The binder covers a surface of the leucine-responsive regulatory protein where a helix lies beside the exposed edge of a β-strand, with loops at either end. The starting design, a 69-residue minibinder, meets this surface mainly with its own helix and its fourth strand. All structures and binding outcomes described here are computed predictions, not experimental measurements.

Target sequence: MDRLDERILRELTRNGRISNVELSECVGLSPSATLRRVQELERNGTIKGYRAVLDKQKLNVGFIAYVSIGLSDHSTRSQHLFEAQILLADEVTECHNITGSKEYLLRIETQDLAAYKRFHSDVLGELPQVNSITTMVVMESPKDER

Starting binder: GLVRIEDEGGRLVLIVTSDKEFSVKELKAFIELAKELRKSSSSNEEVVFKLTWEYKGKKSEFIIAFRRR

The two are predicted to dock like this:
Amino acid sequence: MDRLDERILRELTRNGRISNVELSECVGLSPSATLRRVQELERNGTIKGYRAVLDKQKLNVGFIAYVSIGLSDHSTRSQHLFEAQILLADEVTECHNITGSKEYLLRIETQDLAAYKRFHSDVLGELPQVNSITTMVVMESPKDER
Amino acid sequence: GLVRIEDEGGRLVLIVTSDKEFSVKELKAFIELAKELRKSSSSNEEVVFKLTWEYKGKKSEFIIAFRRR
Repeated sequence: MDRLDERILRELTRNGRISNVELSECVGLSPSATLRRVQELERNGTIKGYRAVLDKQKLNVGFIAYVSIGLSDHSTRSQHLFEAQILLADEVTECHNITGSKEYLLRIETQDLAAYKRFHSDVLGELPQVNSITTMVVMESPKDER
Repeated sequence: GLVRIEDEGGRLVLIVTSDKEFSVKELKAFIELAKELRKSSSSNEEVVFKLTWEYKGKKSEFIIAFRRR
């Protein structure tokens, strides 16, 4: 990956809907050369996809939390079962296996606090391998490039 | 429940411990209190509400951290 590919990636990160002609002008390449580079970055998996960046308040996401999860059973099977259940939960927007005293860090977004409490009790609280749940309420997101 | 206040490195930590889950009404009340303190305080220190409980062997916490302005 060279300096031109890096510039392409930066411009696409700023505007995923930028036209190929405009992108080529930004990076100093012909439109055909730019298109070939973008297609290779997509084919080789450097660009994994495109998605809309959304204003959560306009979509009635009224509660956001980061949640640290401790497991009582650290076997590979227990971890896979936990991860499989989390992958099915639309409320969970991030799930990370982390270092430290706990095993996972989740980002959870719900419509409101009541919806989160139901998720906390009915999903997280019912997982037999989970022995601790620490909810860190997001009060404000001054920088959020998700 | 047990309530205590600690000074931890220049921040105030309110610890509320219960043997039962906090209700939605209680959690909302703490969030609203945090919003009021954030707006009306003359101090510029960080405040942490730590609401903890244990039920059927699971330890759970809600942490609300904010800067007084």

Mutations are always in the binder, and residues numbered above 100 belong to the target. Each design is built on the current lead, initially the starting binder, and compared with it.

## Design 1: positions 58 and 61

With tyrosine in place of Lys58 and aspartate in place of Glu61, the modelled interface deteriorates. Both lie on the fourth strand. Lys58 hydrogen-bonds to the backbone of Leu127 and Val130; tyrosine gives up these bonds while adding contact with His120 and Ile133. The shorter aspartate keeps the strand pairing but loses the hydrogen bond to Thr134. Either loss could matter, and the lead is unchanged.

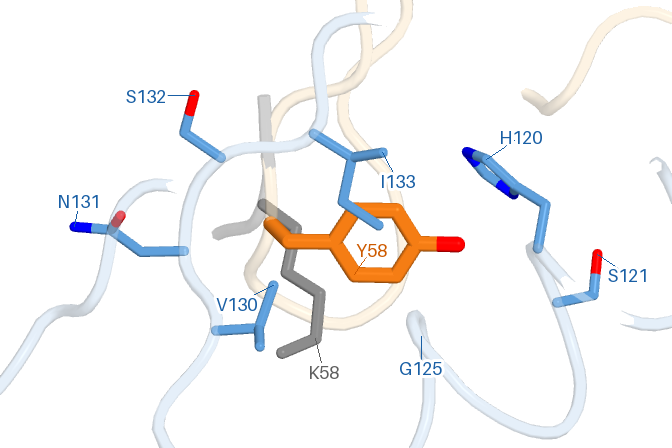
Tyrosine replacing Lys58 near target His120, Gly125, Asn131 and Ile133, with the old side chain gray, the new one orange and target residues blue. In every panel, a dashed line is a polar contact in that particular model; the discussion ignores those that don't recur across predictions.

## Design 2: positions 20 and 56

Arginine in place of both Lys20 and Lys56 makes the modelled interaction stronger. Neither loop lysine has a lasting target contact, and Arg20 has none either. Arg56 just reaches Glu126, suggesting a charge attraction, though the two mutations are not tested separately. This becomes the current lead.

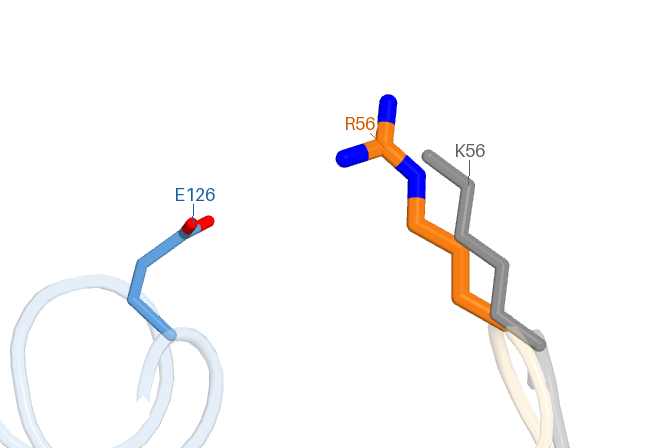
Arginine replacing Lys56, with target Glu126.

## Design 3: positions 31 and 63

Threonine in place of both Ile31 and Ile63 is strongly disfavored by the calculation. In the lead, Ile31 on the helix rests against Leu113, and Ile63 on the fourth strand lies against Thr134 and Met136. The mutant cannot be placed reliably on the target, perhaps because threonine is too small and polar for these nonpolar contacts.

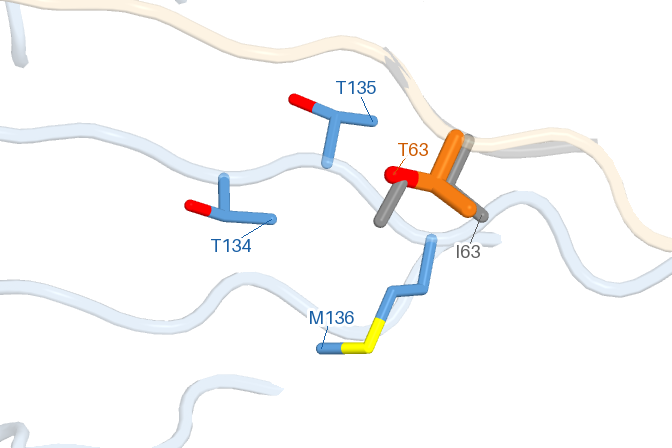
Threonine replacing Ile63, with target Thr134, Thr135 and Met136.

## Design 4: positions 61 and 63

Computed binding goes down sharply with threonine in place of both Glu61 and Ile63. The backbone hydrogen bonds to the target strand survive, but Thr134 loses its hydrogen bond from position 61 and its packing with position 63. Strand pairing alone appears insufficient, even with a residue as well suited to β-strands as threonine.

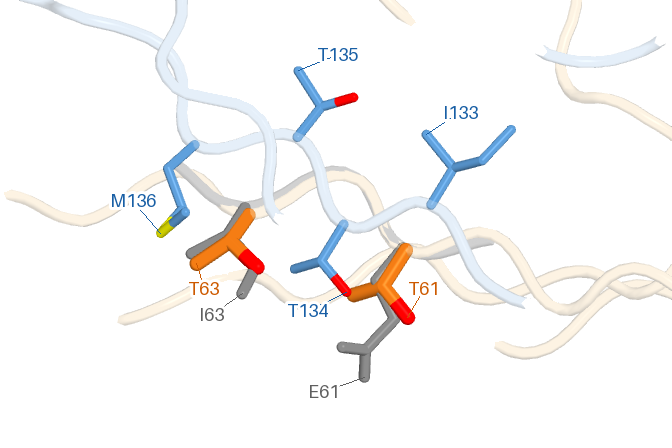
Threonines replacing Glu61 and Ile63, with target Ile133 through Met136.

## Design 5: positions 59 and 63

Arginine in place of Lys59, together with valine in place of Ile63, is predicted to diminish binding. Arg59 keeps the backbone bonds to Asn131 and Ile133. Valine, one carbon smaller than isoleucine, loses the packing with Thr134 and Met136 and the backbone bond to Val137. This looser fit is a plausible cause, although arginine may contribute.

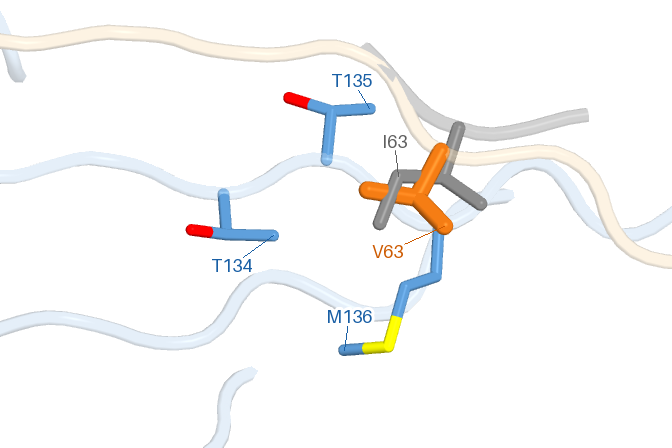
Valine replacing Ile63, with target Thr134, Thr135 and Met136.

## Design 6: positions 61 and 65

The modelled interface deteriorates severely with tryptophan in place of Glu61 and valine in place of Ala65. In the lead, Glu61 hydrogen-bonds to Thr134, while Ala65, further along the strand, grazes Met139. No dependable bound arrangement emerges for the mutant, so crowding by either larger side chain is only a conjecture.

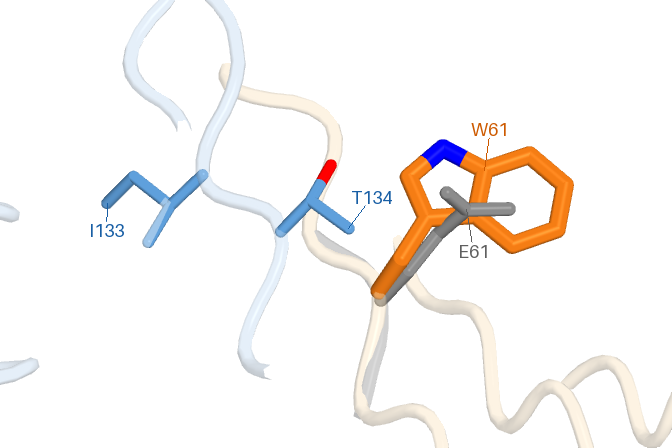
Tryptophan replacing Glu61, with target Ile133 and Thr134.

## Design 7: position 7

Phenylalanine in place of Asp7 makes the modelled interaction weaker. This position, on the first strand, has no sustained target contact with either residue, so the interface offers no explanation.

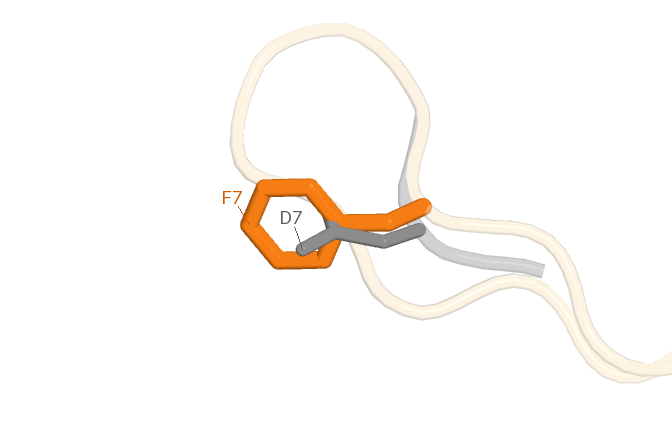
Phenylalanine replacing Asp7, with no target residue close enough to draw.

## Design 8: positions 27 and 60

With threonine in place of Leu27 and isoleucine in place of Ser60, computed binding falls steeply. The lead's Leu27 extends from the helix to Leu113 and Lys117, while Ser60 on the fourth strand skims His120 and Ile133. The mutant's position on the target is uncertain. β-branched threonine may unsettle the helix, or isoleucine may overfill the serine's space.

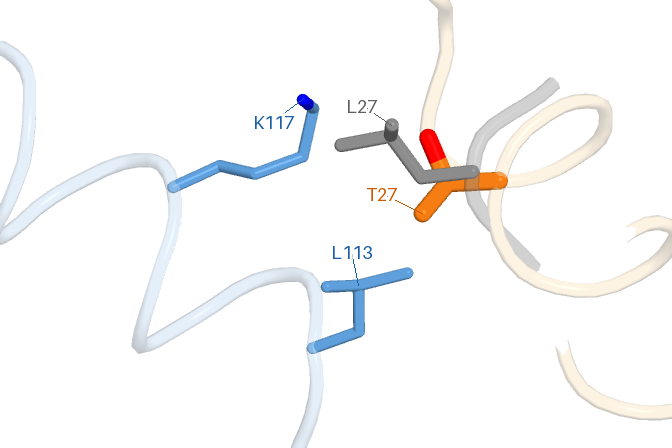
Threonine replacing Leu27, with target Leu113 and Lys117.

## Design 9: positions 59 and 62

Serine in place of Lys59 with methionine in place of Phe62 is disfavored by the calculation. Ser59 preserves the strand pairing. Next along the strand, Phe62 nestles among the target's Phe63, Leu113, Tyr116, Thr135 and Val137, whereas methionine no longer reaches Phe63 or Leu113. A broad aromatic ring probably fills this hydrophobic site better, though the serine may share responsibility.

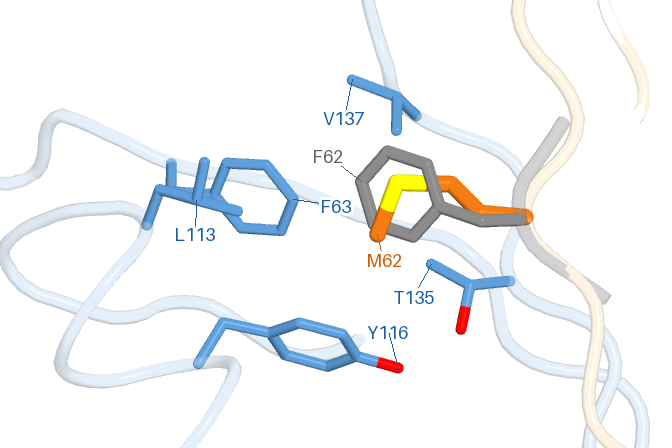
Methionine replacing Phe62, with target Phe63, Leu113, Tyr116, Thr135 and Val137.

## Design 10: positions 21 and 38

The modelled interaction gets weaker with aspartate in place of Glu21 and glutamate in place of Arg38. Asp21, in a loop, retains the salt bridge to Lys117. On the helix, however, Glu38 loses arginine's salt bridge and packing with Glu140. Putting a negative charge near that acidic residue is the likelier cause.

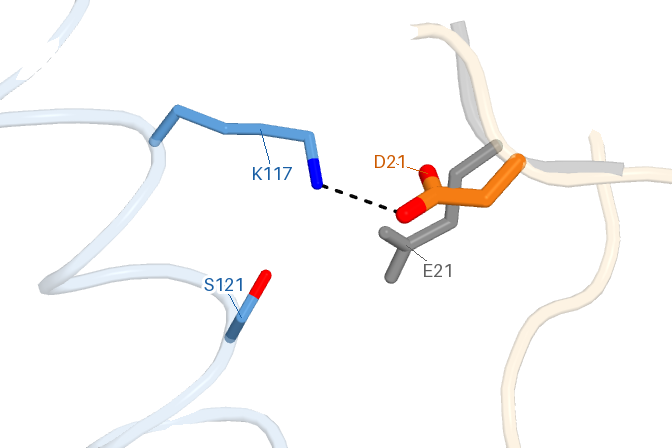
Aspartate replacing Glu21, with target Lys117 and Ser121.

## Design 11: position 59

Glutamate in place of Lys59 is predicted to diminish binding greatly. The backbone bonds to Asn131 and Ile133 persist, and the binder's Tyr55 even gains contact with Ser121 and Gly125. The contacts do not account for the drop, although reversing the charge could have longer-range effects.

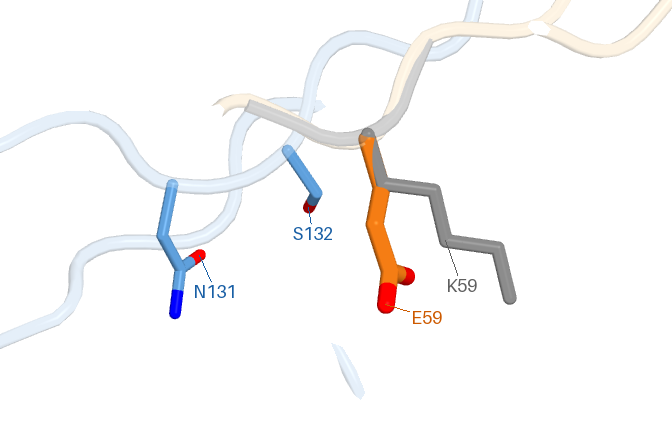
Glutamate replacing Lys59, with target Asn131 and Ser132.

## Design 12: position 7

Computed binding goes down with valine in place of Asp7. Like phenylalanine, valine makes no lasting target contact here. Both exchange a charge for a hydrophobic group, so the effect may arise within the binder itself.

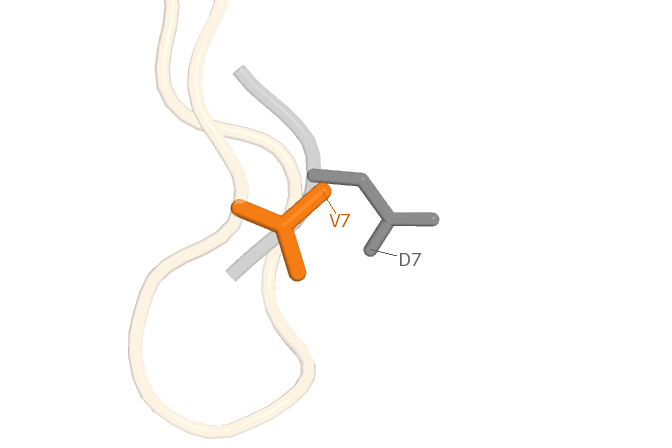
Valine replacing Asp7, with no target residue close enough to draw.

## Design 13: positions 24 and 28

With leucine in place of Val24 and glutamate in place of Lys28, the modelled interface improves. Both sit on the binder's helix. Leu24 keeps valine's contacts with Leu113 and Ala114 but not Lys117, and Glu28 settles against Leu113, which lysine only brushes. The binder's Glu21 also gains a hydrogen bond to Ser121. Leucine's greater helix preference or the closer fit at 28 could be responsible. Both mutations enter the current lead.

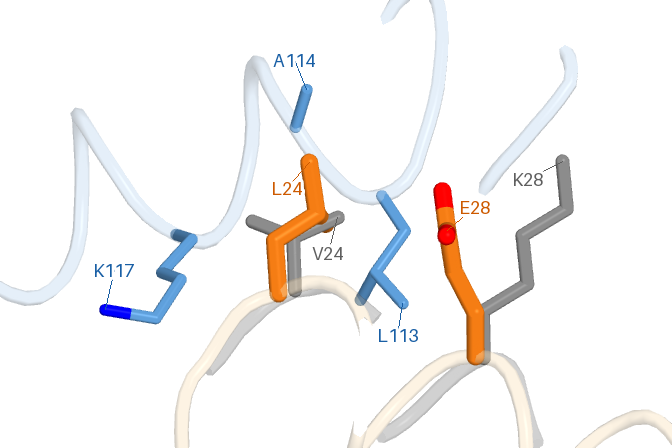
Leucine replacing Val24 and glutamate replacing Lys28, with target Leu113, Ala114 and Lys117.

## Design 14: position 24

Arginine in place of Leu24 makes the modelled interaction much weaker. It still touches Leu113 and Ala114, but brings a positive charge to a nonpolar patch close to Lys117. That mismatch may explain why valine and leucine both fare better.

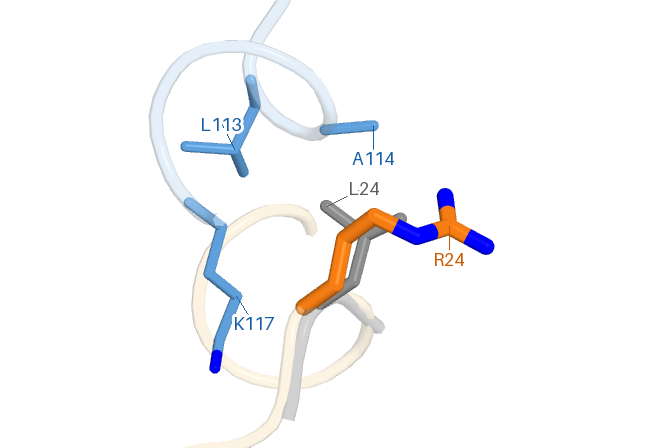
Arginine replacing Leu24, with target Leu113, Ala114 and Lys117.

## Design 15: position 27

Glutamine in place of Leu27 is predicted to boost binding. In the current lead, leucine lies against Lys117; glutamine only grazes Lys117 and Leu113, and the hydrogen bond from Glu21 to Ser121 disappears. These contacts do not explain the gain. Glutamine, unlike threonine, is both polar and comfortable in a helix, which may suit a site beside a charged residue. It is carried forward.

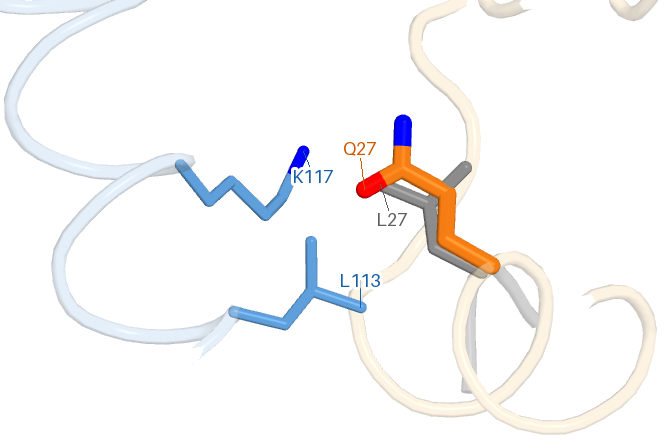
Glutamine replacing Leu27, with target Leu113 and Lys117.

## Design 16: positions 35 and 59

The calculation disfavors arginine in place of Lys35 combined with glutamate in place of Lys59. Helix position 35 makes only glancing contact with Met139 before and after. Glu59 keeps the strand pairing and adds contact with Ser132. Its earlier showing makes the glutamate suspect, but no lost contact explains the result.

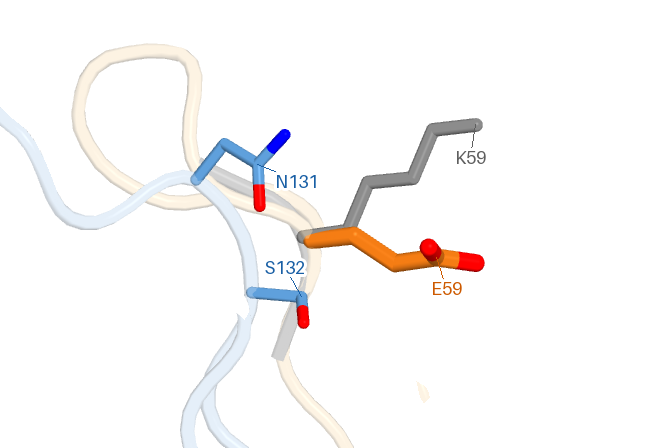
Glutamate replacing Lys59, with target Asn131 and Ser132.

## Design 17: positions 55 and 59

With serine in place of Tyr55 and glutamate in place of Lys59, computed binding is essentially unchanged. Position 55, on the third strand, has no persistent target contact either way, and Glu59 keeps the backbone bonds. The binder's Arg56 now hydrogen-bonds to Ser121 and rests against Gly125, possibly offsetting a penalty. The cost of Glu59 thus seems to depend on its surroundings. The lead stays as it is.

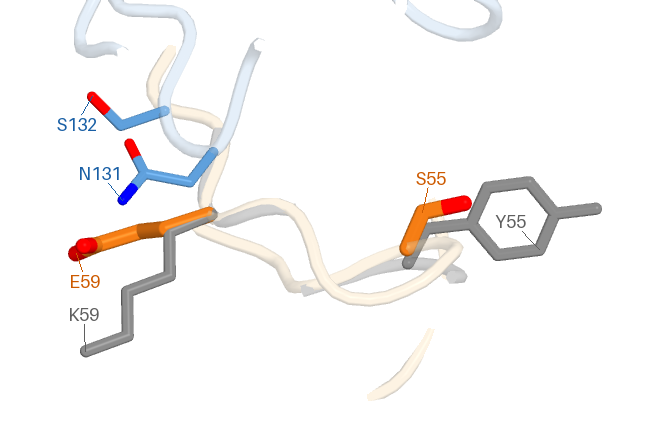
Glutamate replacing Lys59 and serine replacing Tyr55, with target Asn131 and Ser132.

## Design 18: positions 11 and 66

Threonine in place of Arg11 and isoleucine in place of Phe66 make the modelled interface deteriorate markedly. These positions, on the second and fourth strands, have no stable target contact before or after. A disturbance of the binder's own fold is possible, but the contacts leave the cause open.

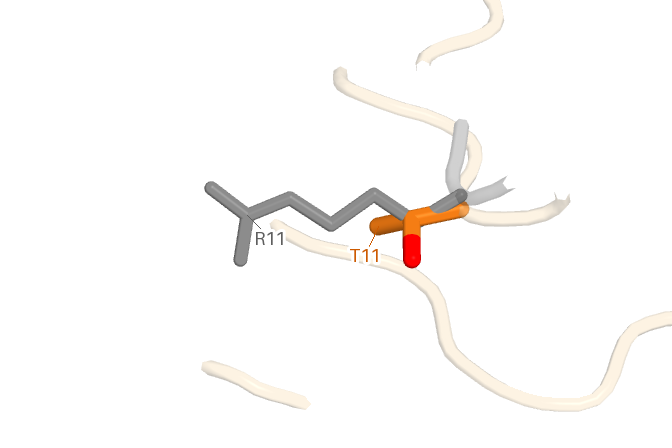
Threonine replacing Arg11, with no target residue close enough to draw.

## What this target wants from a binder

Design 15 is the best overall, carrying Arg20, Leu24, Gln27, Glu28 and Arg56. Its predicted binding is far stronger than that of the starting design, and its interface is modelled with confidence.

Final binder: GLVRIEDEGGRLVLIVTSDREFSLKEQEAFIELAKELRKSSSSNEEVVFKLTWEYRGKKSEFIIAFRRR

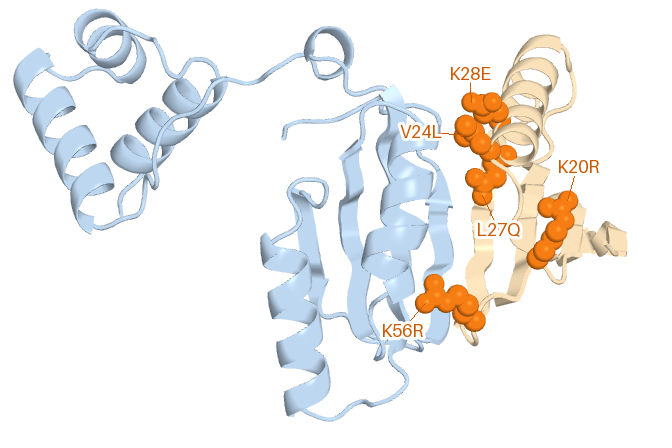
The final complex, with the target pale blue, the binder pale orange and side chains that differ from the start as orange spheres.

The predictions favor a binder strand that pairs with the target from Asn131 to Val137 through the backbone of positions 59, 61 and 63. Its side chains appear to matter too: Lys58 bonding to the backbone of Leu127 and Val130, Glu61 reaching Thr134, aromatic Phe62 filling the hydrophobic site, Ile63 covering Thr134 and Met136, and Ile64 meeting Val137 and Met139. Much of this evidence comes from paired mutations, so individual contributions remain uncertain.

On the binder's helix, the calculations favor a nonpolar residue at 24 against Leu113 and Ala114, glutamine at 27, and glutamate at 28 in combination with Leu24. Around this core, the final model matches opposite charges: Glu21 with Lys117, Arg38 with Glu140 and Arg56 with Glu126.

The predictions argue against arginine at 24, smaller side chains at 61 to 63 and, in most settings tried, glutamate at 59. They also caution against hydrophobic residues at 7 and against altering Arg11 and Phe66 together, even though these positions make no steady contact with the target.